Scientist: The target is a NUDIX domain-containing protein from Bacillaceae, possibly just one domain of it, with this sequence: MYVICVQNGKLIVINKNVGRYINRYDLPRVSLEDRESLAVALKREFLVETGFNVEIIKNIGITEFMLATDWRGLTDVHHVAVFYLVKQISGGLIVPEQFEGQDSLGAVWVSEKEISSGKASPLVLKAFEWIKTNGLGLEGNYYSKWKVVKSEKE

The starting design is a minibinder of 92 residues: ENPLTPKLVRLKAKITEDYGTVTIIFELNVPSISSLTREDLLALADLAEVVSRASLRDFYGSNSKYSVSYDLDIFKKDGKTYLLIDTDIYRR

A model of the two together, with the target as the first chain:
Amino acid sequence: MYVICVQNGKLIVINKNVGRYINRYDLPRVSLEDRESLAVALKREFLVETGFNVEIIKNIGITEFMLATDWRGLTDVHHVAVFYLVKQISGGLIVPEQFEGQDSLGAVWVSEKEISSGKASPLVLKAFEWIKTNGLGLEGNYYSKWKVVKSEKE
Amino acid sequence: ENPLTPKLVRLKAKITEDYGTVTIIFELNVPSISSLTREDLLALADLAEVVSRASLRDFYGSNSKYSVSYDLDIFKKDGKTYLLIDTDIYRR
Repeated sequence: MYVICVQNGKLIVINKNVGRYINRYDLPRVSLEDRESLAVALKREFLVETGFNVEIIKNIGITEFMLATDWRGLTDVHHVAVFYLVKQISGGLIVPEQFEGQDSLGAVWVSEKEISSGKASPLVLKAFEWIKTNGLGLEGNYYSKWKVVKSEKE
Repeated sequence: ENPLTPKLVRLKAKITEDYGTVTIIFELNVPSISSLTREDLLALADLAEVVSRASLRDFYGSNSKYSVSYDLDIFKKDGKTYLLIDTDIYRR
């Protein structure tokens, strides 16, 4: 489950430190505690990752991304993502606590001009598409040559 | 009830005190990935949430020290369609 937070045409993204989107901007992800509602979990996690208090606006929907790349020994993988829209109420950007399993090195504001498929995950690109059109197509974006970025110098 | 009739075919867990991973694979009763509707994807996302919460509870118990996040993927192998749920469980 992923979060879209927009202000003045800019999107909150994280610097990804693990997985198939490593060394790219990605969307903040929600983690759940036992018996915790999604709304409580989202607000708690977003505060921890970004320093923002937020209001949940809506569930935008679900879409998929076809990745024609070798990931975990799989070459035809559809990444499925659920999106929530939030609005910042208060707070300011922080450096999040680092712990085992933390996938974020920190949050930043970005504009669409600052991103490309080399710098951002498909989720970030879809978020900007949604911002411009208010729509998520069910038919996912096809990435025929997705490369995992092993290093910023590569 | 899930109309895709998911069948559990794999569960692999790597559990420590501070961090866990649980990989879960279901076989789906569908002819292809492209046959899945938006409603089907939402039903699979609901299943992934239920399974992920169950994994947290089963391996770490009911307490607030742990949280779970998951990735949801669909893949095809040997003419069959699979749902992959990767969970990560963190101690806070």

Where does it sit?

Colleague: The binder's third strand pairs with the target's strand at H78 and V80, and also with the backbone of the target's loop at L32. Its first helix runs from the target's I62 to that same loop, which continues through E33 and D34. Binder aspartates form salt bridges with the target's R20, R29 and R72. All the structures and outcomes here are computed predictions of the interface, not measurements.

Scientist: What does Y70A do to the interaction with the target?

Colleague: It is predicted to loosen it. The binder's Y70, on the third strand, only grazes the target's M1 and R29. Alanine keeps just the faint contact with R29, and the binder's L56 loses its packing on the target's E33. With so little direct contact at stake, the ring may matter more for supporting the binder's own shape. We keep the starting design as the reference, the best so far.

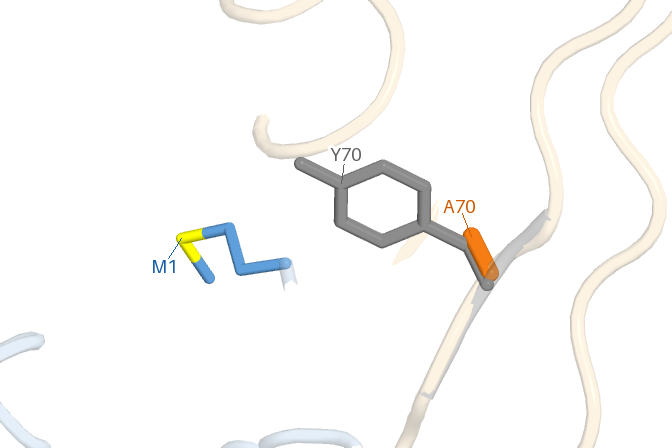
Y70A near the target's M1, with the old side chain in gray, the new one in orange and target residues in blue. These views use one predicted model apiece and draw its polar contacts as dashes; the text goes by what most predictions agree on, which may be fewer bonds.

Scientist: Is the binder any worse than the reference after S67V?

Colleague: No, it is expected to bind about the same. On the third strand, serine brushes the target's S31, L32, E33 and R44, while valine rests against S31, L32 and E33. The binder's R53 and R57 also gain contacts with the target's D34. The extra contact brings no clear benefit, perhaps because this loop is largely polar, so the serine stays.

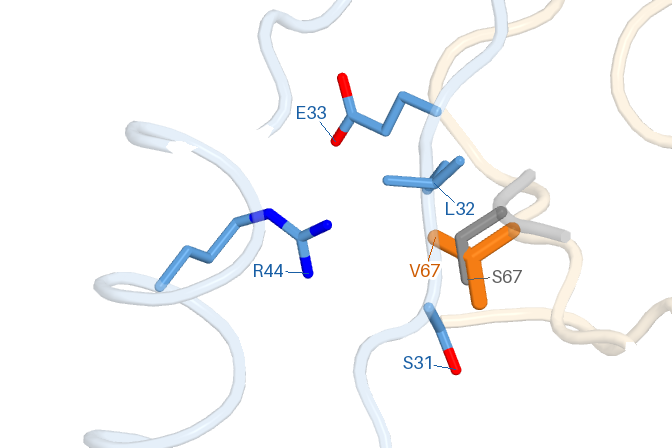
S67V with the target's S31, L32, E33 and R44.

Scientist: Is the A43D variant a weaker or stronger partner?

Colleague: Apparently neither, in the prediction. Position 43 is on the first helix, and neither alanine nor aspartate makes steady contact with the target, which probably explains why the charge is tolerated. Small shifts elsewhere, such as the binder's R38 meeting the target's I62, make no net difference. The reference is unchanged.

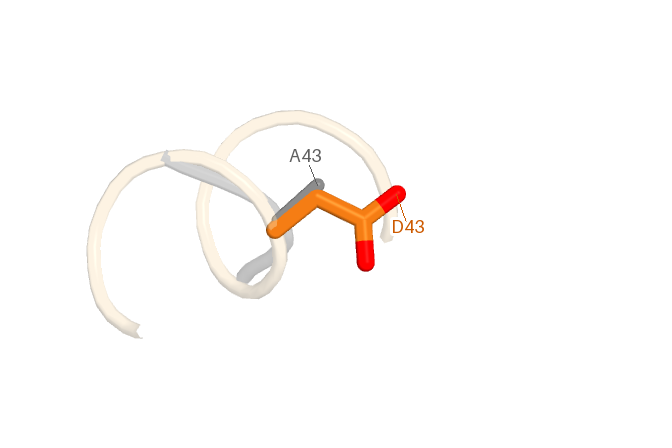
A43D, with no target residue close enough to be shown.

Scientist: What do Y19R and R38K do together?

Colleague: Nothing notable; the modelled interaction holds. The binder's Y19, on the second strand, lies against the target's E100 and G101. Arginine makes no steady contact there, despite the nearby acid. On the first helix, lysine leans on the target's L138 just as arginine does. The tyrosine contact looks dispensable, although the substitutions could be offsetting each other. Neither is kept.

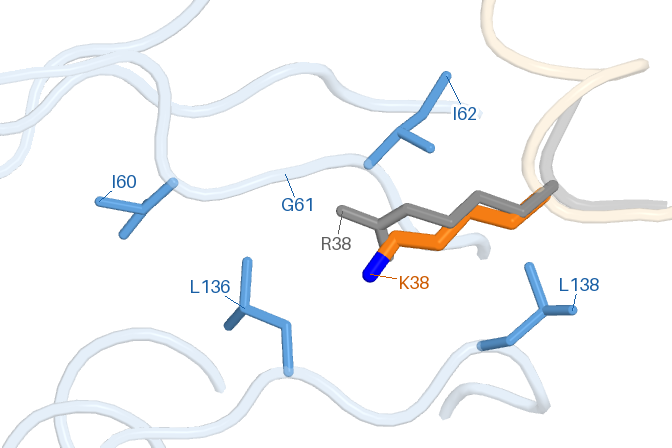
R38K with the target's I60, G61, I62, L136 and L138.

Scientist: Does R53L leave a worse binder?

Colleague: No, predicted binding is about the same. From the first helix, R53 packs against the target's L32 and hydrogen bonds to the backbone of its E36. Leucine gives up the bond but keeps the packing, suggesting that the nonpolar part of the side chain does enough here. The reference retains arginine.

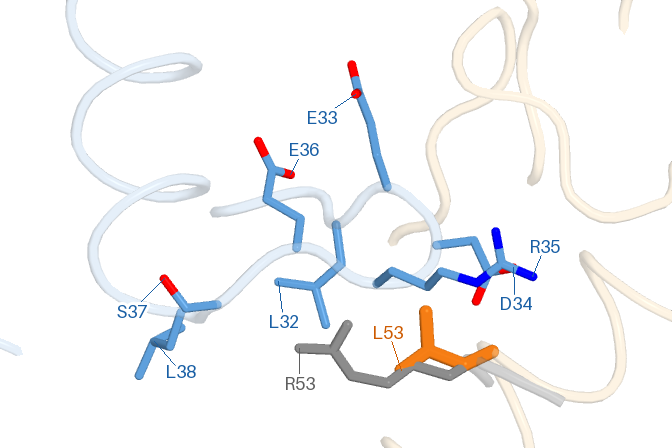
R53L beside the target's residues L32 through L38.

Scientist: Is the L41M variant weaker or stronger?

Colleague: Neither, as computed. The binder's L41, also on the first helix, rests on the target's I62. Methionine preserves that hydrophobic contact and reaches the target's E64 as well, but touching an acidic residue with a nonpolar chain seems to add little. Leucine stays.

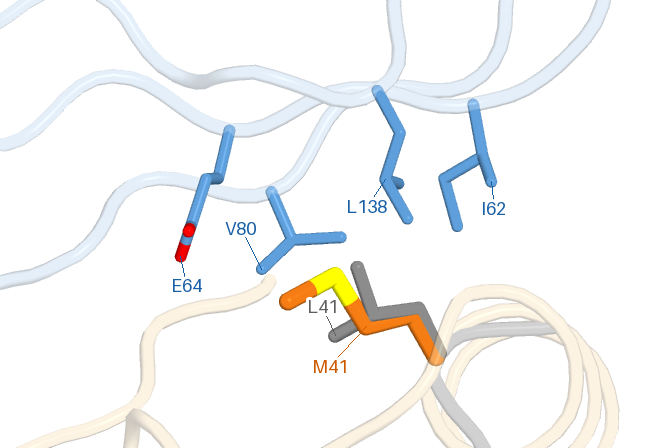
L41M with the target's I62, E64, V80 and L138.

Scientist: What happens to the interaction with L72V and F75Y?

Colleague: It is predicted to tighten. Both sit on the binder's third strand. Valine, like leucine, packs on the target's V80 and pairs with its backbone, and tyrosine, like phenylalanine, lies against the target's L74. The contacts therefore don't explain the gain. Valine's branched side chain suits strands, and tyrosine adds a polar tip to the ring, but neither substitution can be credited alone. Both go into the new reference.

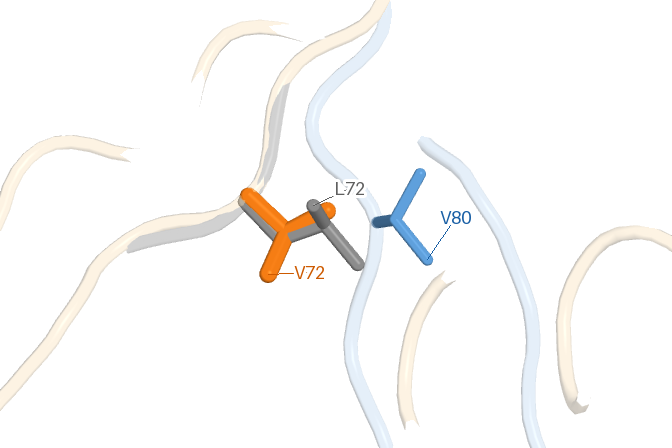
L72V next to the target's V80.

Scientist: Is the binder worse than this reference after Y60Q?

Colleague: No, it should bind about the same, going by the prediction. The binder's Y60, on the first helix, has no steady target contact. Glutamine hydrogen bonds to the target's D34, but the binder's S62 loses its own bond to that residue. This looks like one donor replacing another, and the substitution is not carried forward.

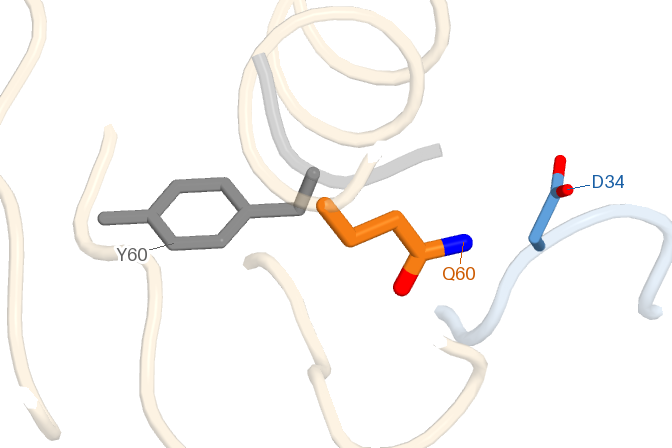
Y60Q next to the target's D34.

Scientist: Is the variant with I74P and R91E a weaker or stronger partner?

Colleague: Far weaker, by prediction, and it has no reliably modelled position on the target. In the reference, the binder's I74 pairs its backbone with the target's H78 and packs against V80, while R91, on the fourth strand, just skims the target's F99. Proline has no backbone NH and fits poorly into a strand, so disrupted pairing is a plausible cause. The charge reversal at 91 could contribute too. Both are dropped.

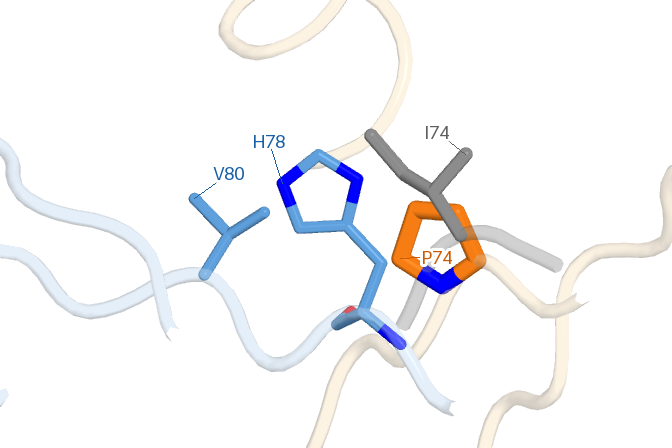
I74P with the target's H78 and V80.

Scientist: What does D73E do to the interaction?

Colleague: It loosens it greatly in the prediction. The binder's D73 lies between the strand residues that pair with the target, forming a salt bridge with the target's R20 and touching its V77. Glutamate does both as well, so the contacts don't account for the loss. Its extra methylene may be hard to accommodate in this spot. The reference keeps aspartate.

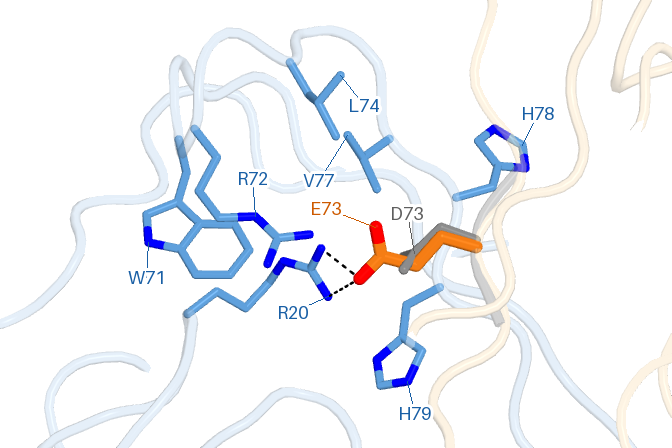
D73E with the target's R20, W71, R72, L74, V77, H78 and H79.

Scientist: Is the binder worse after E1G?

Colleague: No, its expected binding is about the same. The binder's first residue is in a loop and has no steady hold on the target as either glutamate or glycine. The bond from the binder's S62 to the target's D34 disappears with no evident cost, which suggests it is minor. The reference stands.

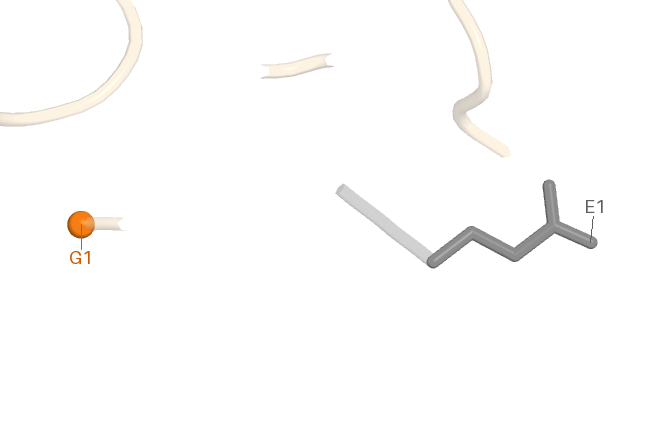
E1G, with the old binder laid onto the new pose and no target residue close enough to be shown.

Scientist: Is the A45L variant weaker or stronger?

Colleague: Weaker, the prediction suggests. From the first helix, A45 lightly touches the target's I62 and V82. Leucine packs against I62 and V80, and the binder's S67 gains a hydrogen bond to the target's S31. However, the binder's L56 comes off the target's E33, and its Y90 comes off S31. The larger side chain may act as a wedge, shifting the binder at the expense of other contacts. Alanine stays.

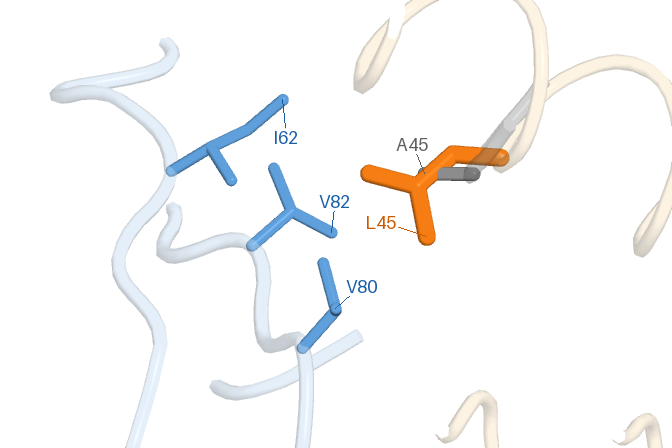
A45L with the target's I62, V80 and V82.

Scientist: What does L42W do to the interaction?

Colleague: It tightens it, as modelled. The binder's L42, about a helical turn from A45, rests only on the target's I62. Tryptophan spreads across the target's N59, G61, I62 and V82. Glycine has no side chain, so G61 probably leaves room for the broad ring to lie against the strand and cover its hydrophobic neighbours. This variant becomes the reference.

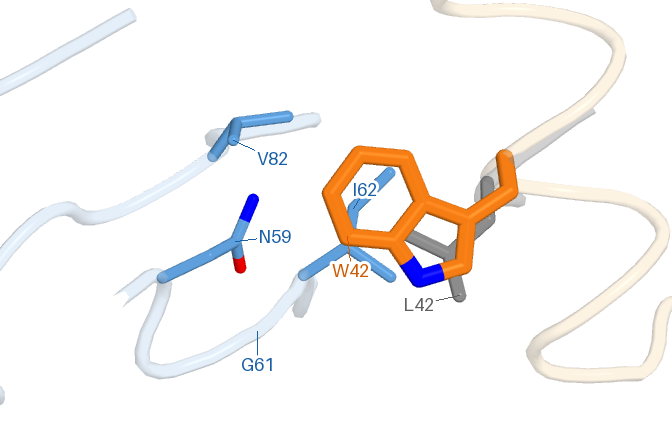
L42W with the target's N59, G61, I62 and V82.

Scientist: Is the binder worse after W42D?

Colleague: Yes, it is predicted to bind far worse. Aspartate loses the ring's packing on the target's N59, G61 and V82, and hardly reaches I62. It is short and charged, and has no positive partner among those residues. Taken with the leucine result, this suggests that position 42 rewards broad hydrophobic coverage. Tryptophan stays.

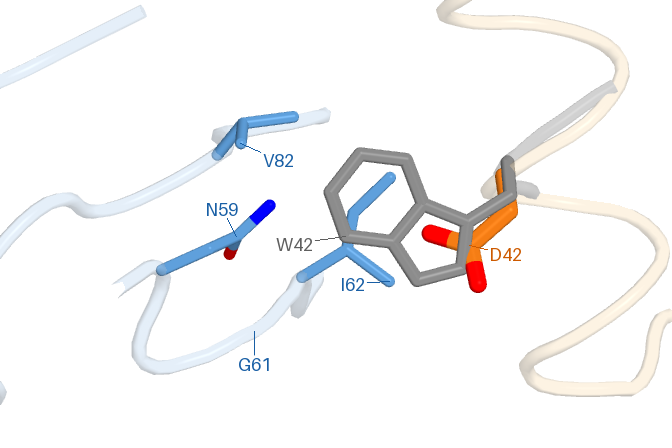
W42D with the target's N59, G61, I62 and V82.

Scientist: Is the variant with L41A and L56Y a weaker or stronger partner?

Colleague: Much weaker in the prediction, with no dependable placement on the target. Both positions are on the first helix, where L41 rests on the target's I62 and L56 lies against its E33 and D34. Alanine could leave a gap at one end and tyrosine could crowd the loop at the other, but the pair doesn't tell us which matters. Both leucines remain.

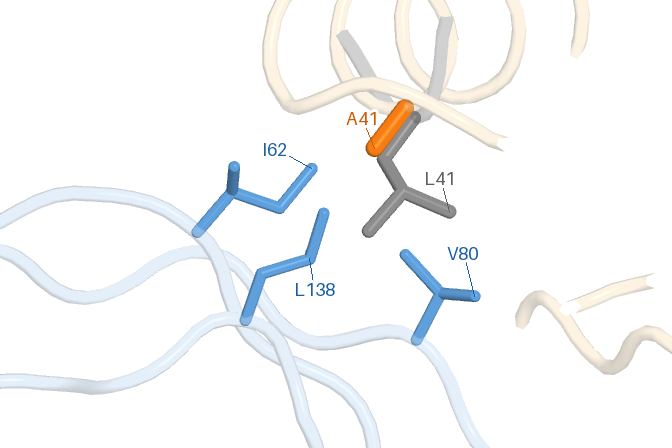
L41A with the target's I62, V80 and L138.

Scientist: What does A45L do now that the reference has W42?

Colleague: It is again predicted to loosen the interaction. Where alanine grazes the target's I62 and V82, leucine presses on both and on V80, and the binder's R92 gains contact with the target's E33. But the binder's R38 loses its hydrogen bond to the backbone of I62, and L56 again leaves E33. In both backgrounds, added bulk here seems to unsettle the helix, so alanine is retained.

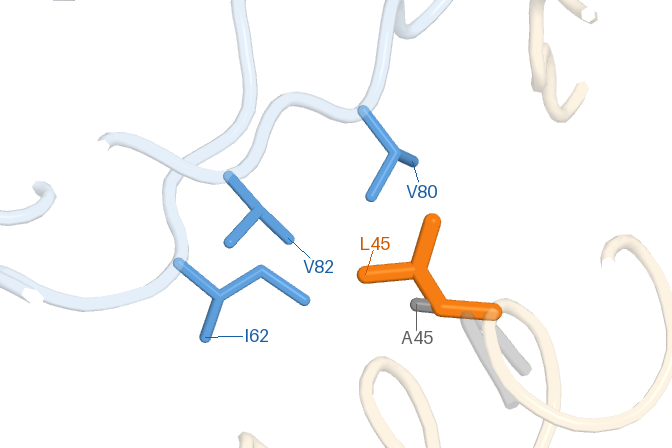
A45L in the W42 background, with the target's I62, V80 and V82.

Scientist: Which design is best overall?

Colleague: The one carrying L42W, L72V and F75Y, which has a confidently modelled interface and is predicted to bind far better than the starting design: ENPLTPKLVRLKAKITEDYGTVTIIFELNVPSISSLTREDLWALADLAEVVSRASLRDFYGSNSKYSVSYDVDIYKKDGKTYLLIDTDIYRR

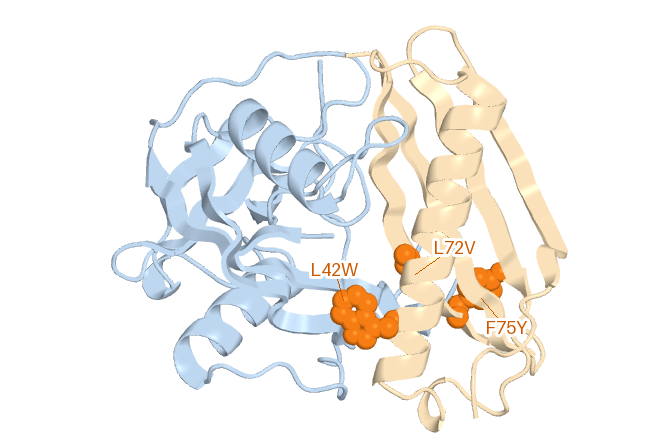
The final complex, with the target in pale blue, the binder in pale orange and the side chains that differ from the start as orange spheres.

Scientist: So what does this target want from a binder?

Colleague: The predictions favor a binder strand that pairs with the target's backbone, through positions 68, 72 and 74 to the target's L32, V80 and H78, with hydrophobic side chains on L32 and V80. Valine at 72 and tyrosine at 75 are favored as a pair. Position 73 prefers aspartate to glutamate opposite the target's R20, and tyrosine beats alanine at 70. The binder's D71, D86 and D88 also meet target arginines, though their value is untested.

On the helix, the predictions favor a large aromatic at 42 over the target's G61 and I62, leucine or methionine at 41, and a small residue at 45. Positions 1, 43, 53, 60 and 67 look more forgiving. The things to avoid are aspartate at 42, leucine's bulk at 45, the combination of L41A and L56Y and, probably, proline in the pairing strand.